Side-chain changes in a minibinder against a pentapeptide repeat protein

The binder covered a surface of adjacent strands and their bordering loops on a pentapeptide repeat-containing protein from Actinomycetes. Acidic side chains lay at one end, arginines mixed with glutamates at the other, and small, uncharged residues in between.

Target sequence: MDFRTFQGRSLQRPSVDADDLQEDSTGFKGEFDLESVSMSDVSQPGVVGEGSLARSVVTRVNLGESRLGPLVLADVRTEDVDLSNAHLDFETIRRVEVIRSRAVGVRLRAGEVSDLSVEESRLDYASLHFERVRTLVVFRDCSLREATFTGDLSNVLFLDSDLTDAEFDARAARGLDLRTCRLDGVKGWRTLRGATVSADQAVSVATLLATEIGLTVD

The starting design was a 64-residue minibinder that laid two helices across this surface.

Starting sequence: NAEEELDELWDAMIRFYDKSRKEIRKIKDEKLKKKRMEELDKLYRAMTNINLALFEAVQAAKAQ

Structure prediction before any mutation:
Amino acid sequence: MDFRTFQGRSLQRPSVDADDLQEDSTGFKGEFDLESVSMSDVSQPGVVGEGSLARSVVTRVNLGESRLGPLVLADVRTEDVDLSNAHLDFETIRRVEVIRSRAVGVRLRAGEVSDLSVEESRLDYASLHFERVRTLVVFRDCSLREATFTGDLSNVLFLDSDLTDAEFDARAARGLDLRTCRLDGVKGWRTLRGATVSADQAVSVATLLATEIGLTVD
Amino acid sequence: NAEEELDELWDAMIRFYDKSRKEIRKIKDEKLKKKRMEELDKLYRAMTNINLALFEAVQAAKAQ
């Protein structure tokens, strides 16, 4: 079992056995059940599909404008994937890593999620819904400008990420930590009861809160 | 420990889902196949909801 630590919180890494991987470039069209595959250099913009992917590695795959769901992912590592303007419906996300990927304008719903990391990725204008998060979802070094977050955010951690003009409509946010993020123009503070911000952010946050309740700050 | 057991159970539930999908796809009657897929999806969702509720209960007990 491999673990990573983010500000003292543990995230379990995907369990992928490189010796078991078989190259497969069939992609995500239609019904799929892929396990122990290495998929790379596949371009399927606009693809419509549903299925499961397990114990696999996905690299340099274009799924822009795709419609994928319901999906079950377990033990998946992805790198350099394009999900821009895709519509993704996950029943399950369990032990998934996403790095150096583009998901501008993605619409993502996750029903049950645990141990998801998204790093060094661009998710500007994304709509992200997490219904239930068991252990941890991490966004680290991401661009999330004008993204919208809904659902249960209590186990979501944002690290060193740009949340400029993001909007939150959270069902729960106790323990949400925003201390290392850029928060200019963030909306929906009323839904973030219990979130943590830094002292360095305090003036900007106070201004945002005042504006949200109808005061003019000048 | 109890959290580990629930995690292993969730992994087993995923494997059950995958195996069941493969068997259902062998059904030649498209109407029956669709019905069985819908039943499987509902069952899987119910199983994961219960597993998560149990996991949360174990976490709450540890916090006390």
């Amino acid at each position: 079992m491999d673990f990573r630590t983010f500000q003292g919180r543990s995230l379990q890494r995907p369990s992928v056995d490189a010796d078991d991987l078989q190259e497969d470039s069939t992609g995500f069209k239609g019904e799929f059940d892929l396990e122990s595959v290495s998929m790379s250099d596949v371009s399927q913009p606009g693809v419509v599909g549903e299925g499961s992917l397990a114990r696999s590695v996905v690299t340099r795959v274009n799924l822009g404008e795709s419609r994928l769901g319901p999906l079950v992912l377990a033990d998946v590592r992805t790198e350099d994937v394009d999900l821009s303007n895709a519509h993704l419906d996950f029943e399950t996300i369990r032990r998934v890593e996403v790095i150096r990927s583009r998901a501008v304008g993605v619409r993502l719903r996750a029903g049950e999620v645990s141990d998801l990391s998204v790093e060094e990725s661009r998710l500007d204008y994304a709509s992200l819904h997490f219904e239930r998060v068991r252990t941890l979802v991490v966004f680290r070094d991401c661009s999330l400008r004008e993204a919208t977050f809904t659902g249960d955010l209590s186990n979501v951690l944002f690290l060193d990420s740009d949340l400029t003009d993001a909007e939150f409509d959270a069902r729960a946010a106790r323990g949400l930590d925003l201390r290392t993020c850029r928060l200019d123009g963030v909306k929906g503070w009323r839904t973030l009861r219990g979130a943590t911000v830094s002292a360095d952010q305090a003036v900007s946050v106070a201004t945002l809160l005042a504006t949200e309740i109808g005061l003019t700050v000048d | 420990n109890a959290e580990e057991e629930l995690d292993e159970l969730w992994d087993a539930m995923i494997r059950f889902y995958d195996k069941s999908r493969k068997e259902i796809r062998k059904i030649k009657d498209e109407k029956l196949k669709k019905k069985r897929m819908e039943e499987l999806d509902k069952l899987y969702r119910a199983m994961t909801n219960i597993n998560l509720a149990l996991f949360e209960a174990v976490q709450a007990a540890k916090a006390q």

Every structure and every judgment of binding here came from computation, not from experiment. Each variant was made from the best design so far and compared with it.

1. Asp11His replaced an aspartate in the binder's first helix that formed salt bridges with the target's Arg94 and Arg95. Predicted affinity was lower, and the change was dropped. The variant could not be placed reliably on the target, but a mostly neutral histidine probably offered those arginines too little attraction.

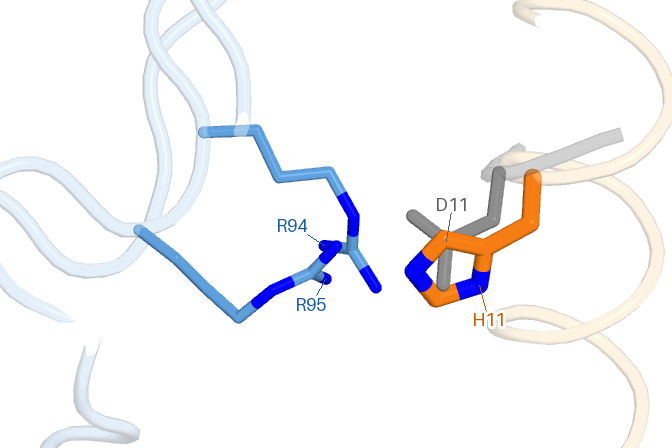
Asp11His laid onto the earlier design's pose near target Arg94 and Arg95, with the old side chain gray, the new one orange and target residues blue. Throughout, dashed lines are the polar contacts of just the one model drawn; the discussion ignores those that don't recur across predictions.

2. Ile14Val and Phe55His altered one residue in each helix: Ile14 had rested against the target's Ala74 and Arg94, and Phe55 against its Arg134. The pair was computed to be unfavorable. No dependable structure emerged. Valine is shorter and histidine more polar than the residues they replaced, so either could have loosened the packing.

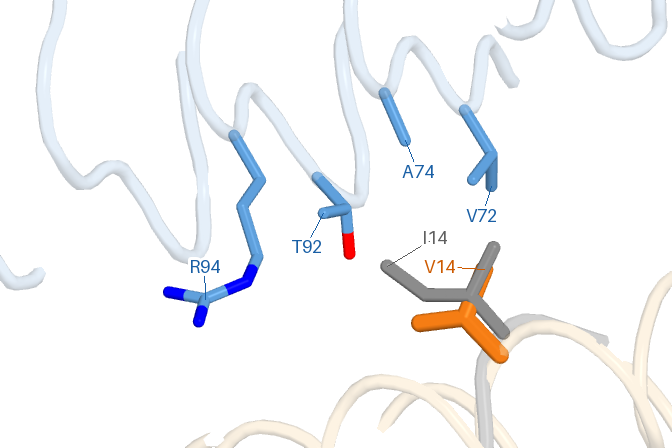
Ile14Val overlaid on the earlier pose, with target Val72, Ala74, Thr92 and Arg94.

3. Leu52Arg changed a second-helix leucine that lay against the target's Glu112, Arg132 and Arg134. It was expected to hurt. The new contacts were uncertain, though repulsion from the target arginines may have outweighed any attraction to the glutamate.

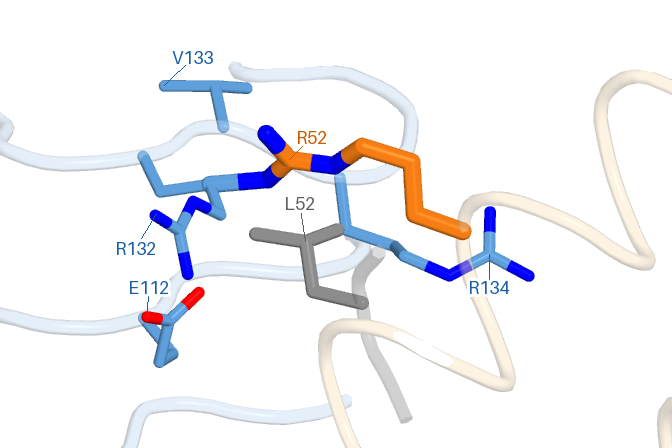
Leu52Arg with target Glu112, Arg132, Val133 and Arg134.

4. Asp11Gly removed the acid paired with target Arg94 and Arg95, while Phe55Met replaced the ring touching target Arg134. Predicted affinity was lower, with no convincing placement of the binder. Glycine carries no charge and tends to destabilize helices, but losing the ring could also have contributed.

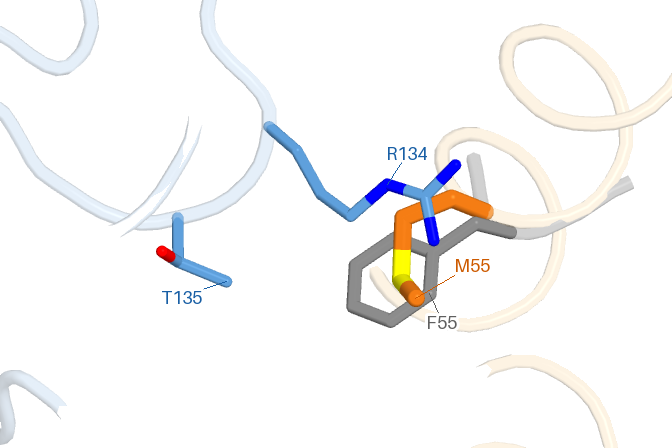
Phe55Met overlaid on the earlier pose, with target Arg134 and Thr135.

5. Asn51Tyr exchanged a second-helix asparagine that was hydrogen-bonded to the target's Arg134. This was computed to be unfavorable. The binding geometry was left unresolved; plausibly, the bulky tyrosine could not put its oxygen where the compact amide had.

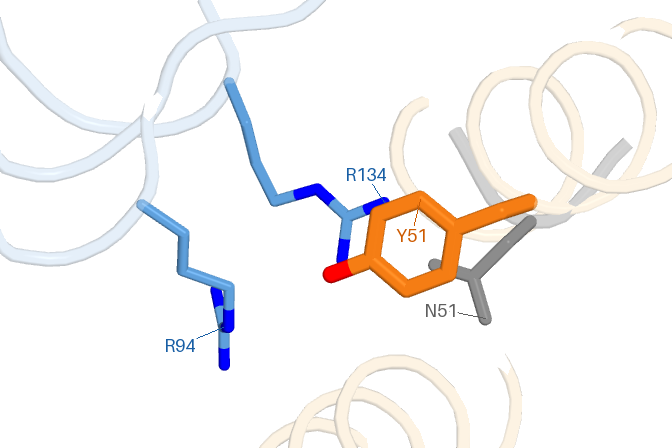
Asn51Tyr overlaid on the earlier pose, with target Arg94 and Arg134.

6. Tyr17Phe and Lys22Arg both fell in the first helix. Tyr17 had touched the target's Val72, and Lys22 had lain against its Asp33 while pairing with its Glu35. Together the changes were expected to hurt. Both were chemically conservative, and no trustworthy contacts were available to explain the result.

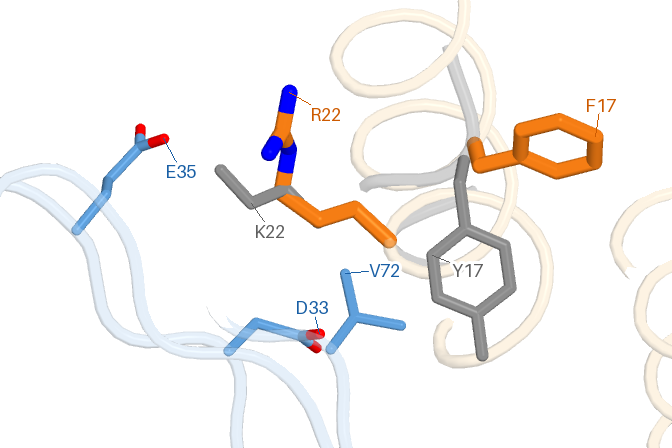
Tyr17Phe and Lys22Arg overlaid on the earlier pose, with target Asp33, Glu35 and Val72.

7. Ile14Thr replaced the isoleucine beside target Ala74 and Arg94, and Tyr44Val replaced a second-helix tyrosine that both touched and hydrogen-bonded to target Thr92. The variant had lower predicted affinity and no well-defined position. Both new side chains were smaller, and valine lacks a hydroxyl, so lost packing or hydrogen bonding may have been responsible.

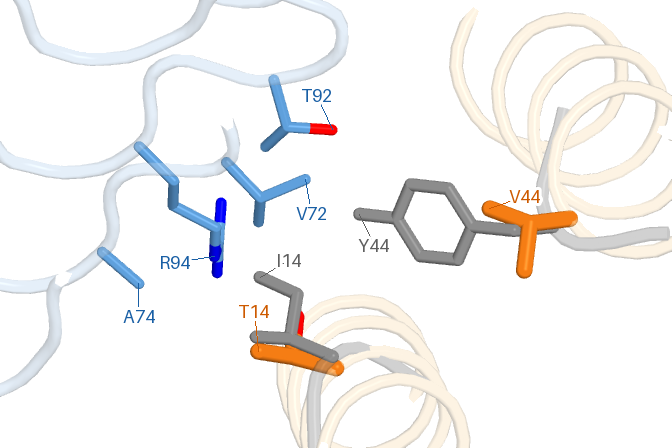
Ile14Thr and Tyr44Val overlaid on the earlier pose, with target Val72, Ala74, Thr92 and Arg94.

8. Asp7Glu came with Asp11Gly. In the first helix, Asp7 had formed salt bridges with target Arg94 and Arg134, also meeting Arg94 through packing and a backbone hydrogen bond; Asp11 had paired with target Arg94 and Arg95. The combination was computed to be unfavorable, leaving the starting design as the best so far. Its structure was uncertain, but the result fitted a preference for an acid at position 11.

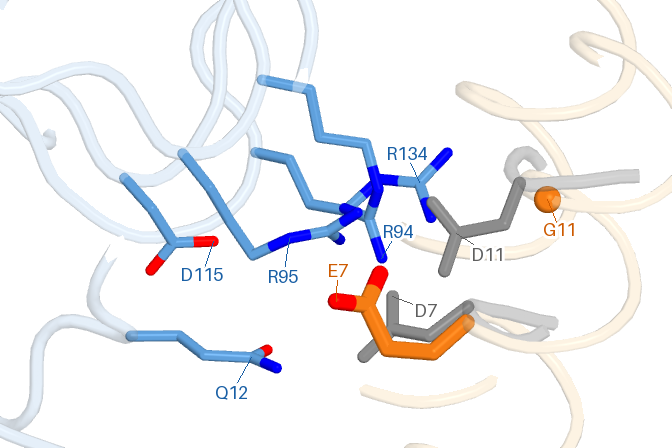
Asp7Glu and Asp11Gly overlaid on the earlier pose, with target Arg94, Arg95 and Arg134.

9. Thr48Leu and Leu52Trp sat a turn apart in the second helix. Thr48 had contacted the target's Glu112, and Leu52 its Glu112, Arg132 and Arg134. Predicted affinity was much higher, and both changes were carried forward. Leu48 reached target Glu91 as well as Glu112, while Trp52 lay against the arginines. Fuller packing and the attraction between aromatic rings and cations were plausible reasons, though neither change was tested alone.

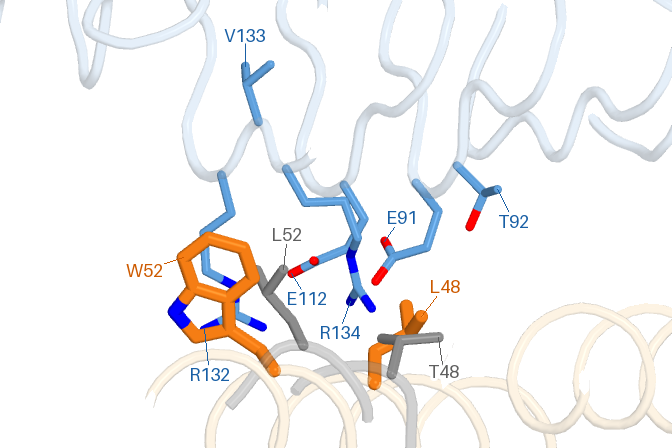
Thr48Leu and Leu52Trp with target Glu91, Glu112, Arg132 and Arg134.

10. Asp41Arg reversed the charge of a second-helix aspartate lying close to the target's Glu50. The change was expected to help and was kept. Arg41 formed a salt bridge with that glutamate and touched target Pro70, so the gain probably came from turning repulsion into attraction.

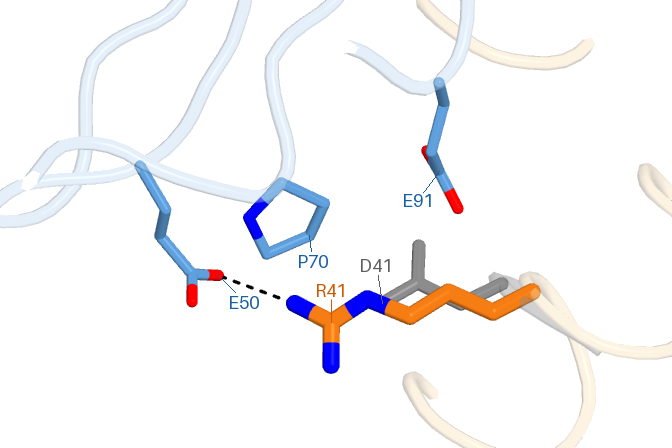
Asp41Arg with target Glu50, Pro70 and Glu91.

11. Asp7Glu, now alone, lengthened the acid that met target Arg94 through packing, a salt bridge and a backbone hydrogen bond. Predicted affinity was about the same, and Asp7 stayed. Glu7 only grazed target Arg94 and Thr135, suggesting that close contact here was dispensable and that glycine had been the likelier problem in variant 8.

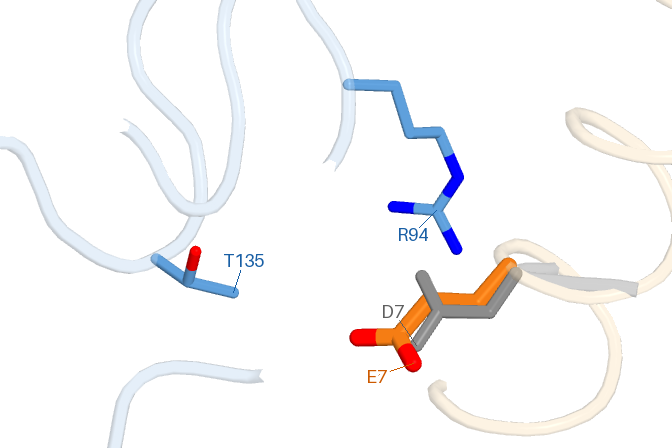
Asp7Glu with target Arg94 and Thr135.

12. Trp10Lys and Phe55Gln replaced an aromatic residue in each helix. Trp10 had spread over the target's Thr92, Arg94, Glu112, Val113, Ser114 and Arg134, and Phe55 had touched its Arg134. The pair was computed to be strongly unfavorable and was discarded. Gln55 kept the old contact. Lys10 paired with target Glu112 but gave up most of the packing and brought positive charge near target Arg94 and Arg134, making it the likelier, though unproven, cause.

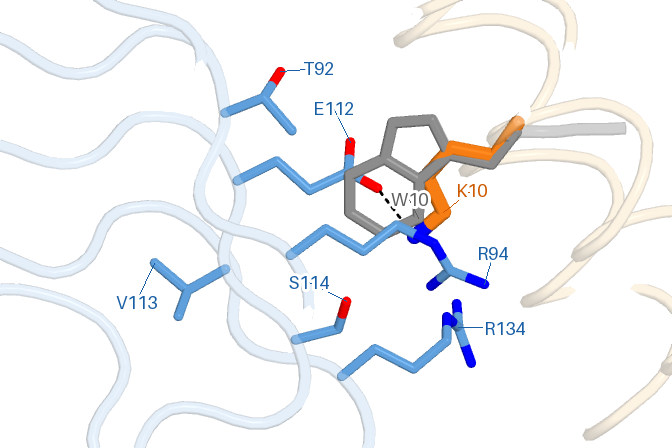
Trp10Lys with target Thr92, Arg94, Glu112, Val113, Ser114 and Arg134.

13. Arg15Glu and Asp18Phe changed the first helix, where Arg15 had no lasting target contact and Asp18 only brushed target Ser52 and Val72. This variant was computed to be favorable and became the best design so far. Glu15 formed a salt bridge with the target's Arg55, and Phe18 covered its Ser52, Ala54, Val72 and Ala74. Charge pairing, burial of this largely nonpolar patch, or both could explain the gain.

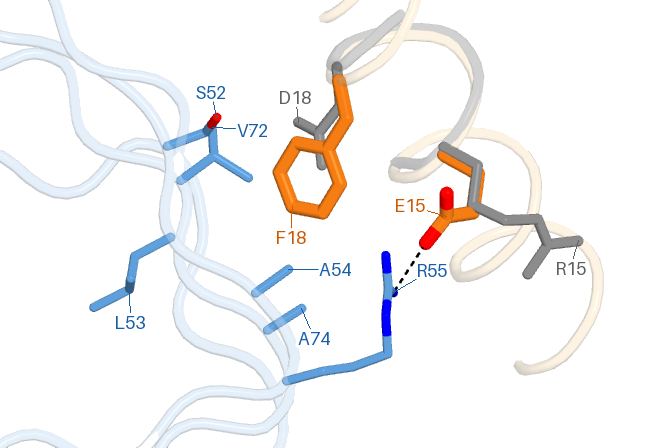
Arg15Glu and Asp18Phe with target Ser52, Ala54, Arg55, Val72 and Ala74.

14. Phe18Ser removed the ring from that patch, and Lys22Tyr replaced the lysine paired with target Glu35. Little difference in affinity was predicted, and neither change was kept. Ser18 hydrogen-bonded to target Ser52, while Tyr22 scarcely reached target Asp33. The ring therefore seemed replaceable, perhaps because the hydrogen bond offset the lost packing.

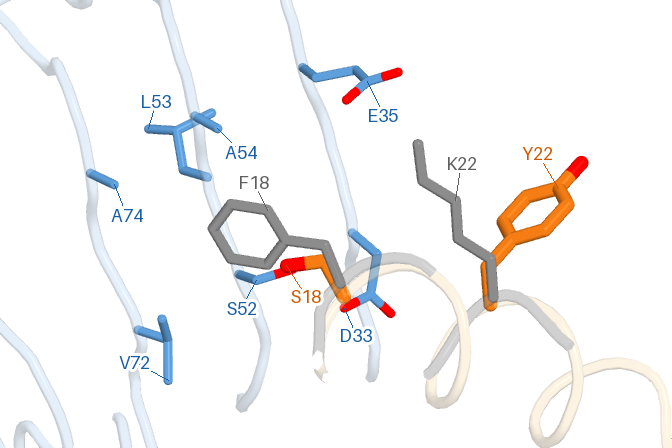
Phe18Ser and Lys22Tyr with target Asp33, Glu35, Ser52, Ala54, Val72 and Ala74.

15. Trp52Tyr shrank the ring lying against target Arg132 and Arg134. It was computed to be roughly neutral, so Trp52 remained. Tyrosine touched the same arginines, suggesting that either aromatic face suited them.

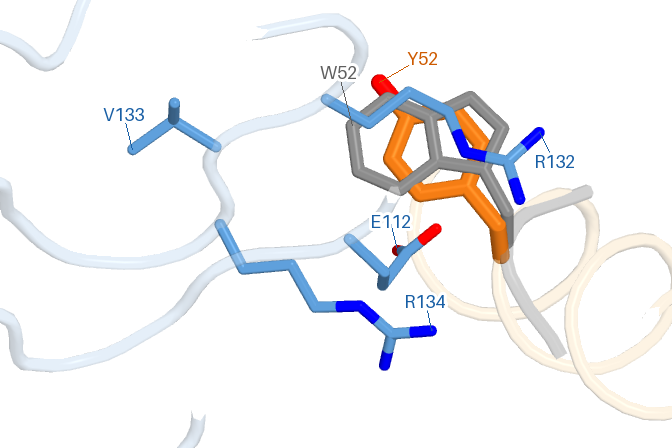
Trp52Tyr with target Glu112, Arg132, Val133 and Arg134.

16. Leu48Met exchanged the leucine resting on target Glu112. The change was expected neither to help nor to hurt, and Leu48 stayed. Methionine preserved that contact, presumably because it is similar in size and also nonpolar.

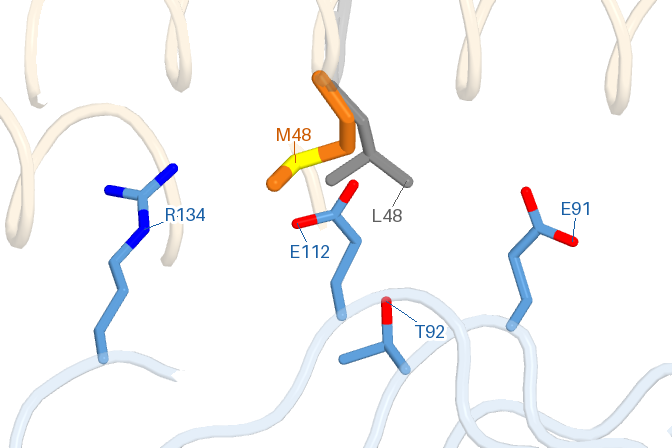
Leu48Met with target Glu91, Thr92, Glu112 and Arg134.

17. Asp11Thr and Glu15Tyr replaced first-helix acids: Asp11 had paired with the target's Arg94 and Arg95, and Glu15 with its Arg55. Predicted affinity was lower, and the variant was set aside. Thr11 made only a hydrogen bond to target Arg94, Tyr15 found no stable partner, and the binder's Ile14 and Phe18 lost some packing. The missing salt bridges probably mattered, though their shares could not be separated.

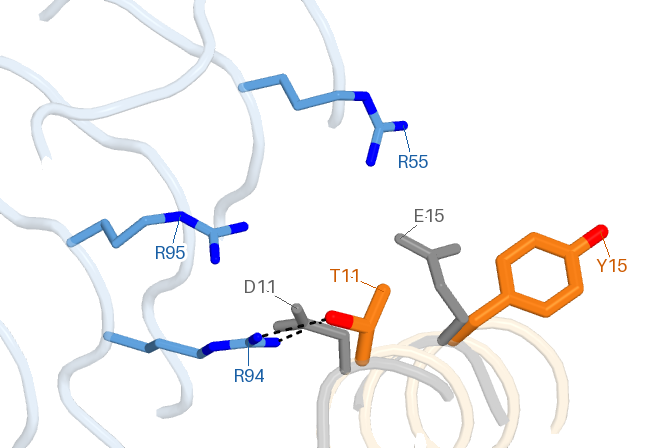
Asp11Thr and Glu15Tyr with target Arg55, Arg94 and Arg95.

The best design overall was variant 13, carrying Arg15Glu, Asp18Phe, Asp41Arg, Thr48Leu and Leu52Trp. Its modelled interface was confident, and its predicted affinity was much higher than that of the start.

Final sequence: NAEEELDELWDAMIEFYFKSRKEIRKIKDEKLKKKRMEELRKLYRAMLNINWALFEAVQAAKAQ

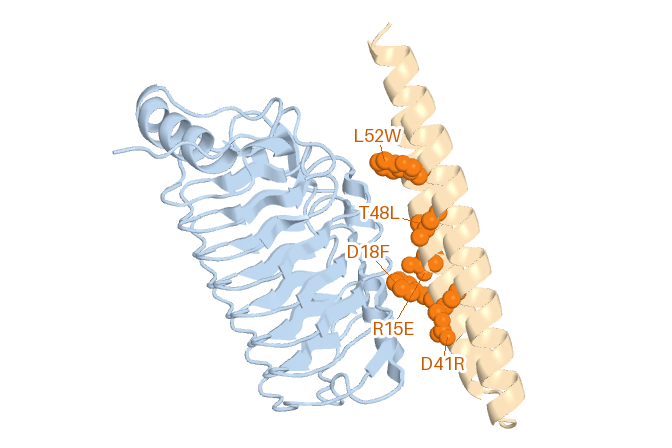
The whole final complex, with the target pale blue, the binder pale orange and side chains that differ from the start as orange spheres.

The predictions favored a binder whose charges complemented each part of the target. Its Asp11 faced target Arg94 and Arg95, its Glu15 faced target Arg55, and its Arg41 faced target Glu50; single changes supported the choices at 11 and 41. The binder's Arg21, Lys22, Arg25 and Lys33 lined the target's acidic Glu31, Asp33 and Glu35.

For packing, the favored binder had a broad aromatic residue at 10, isoleucine at 14, leucine or methionine at 48, and tryptophan or tyrosine at 52. It also kept the small hydrogen-bonding Asn51, along with Tyr17, Tyr44 and Phe55, although those rings, like positions 10 and 14, were varied only in combinations. Positions 7, 18 and 22 appeared more tolerant. The predictions argued against removing the acid at 11, trimming the packed side chains, or placing positive charge at 10 or 52 beside the target's arginines.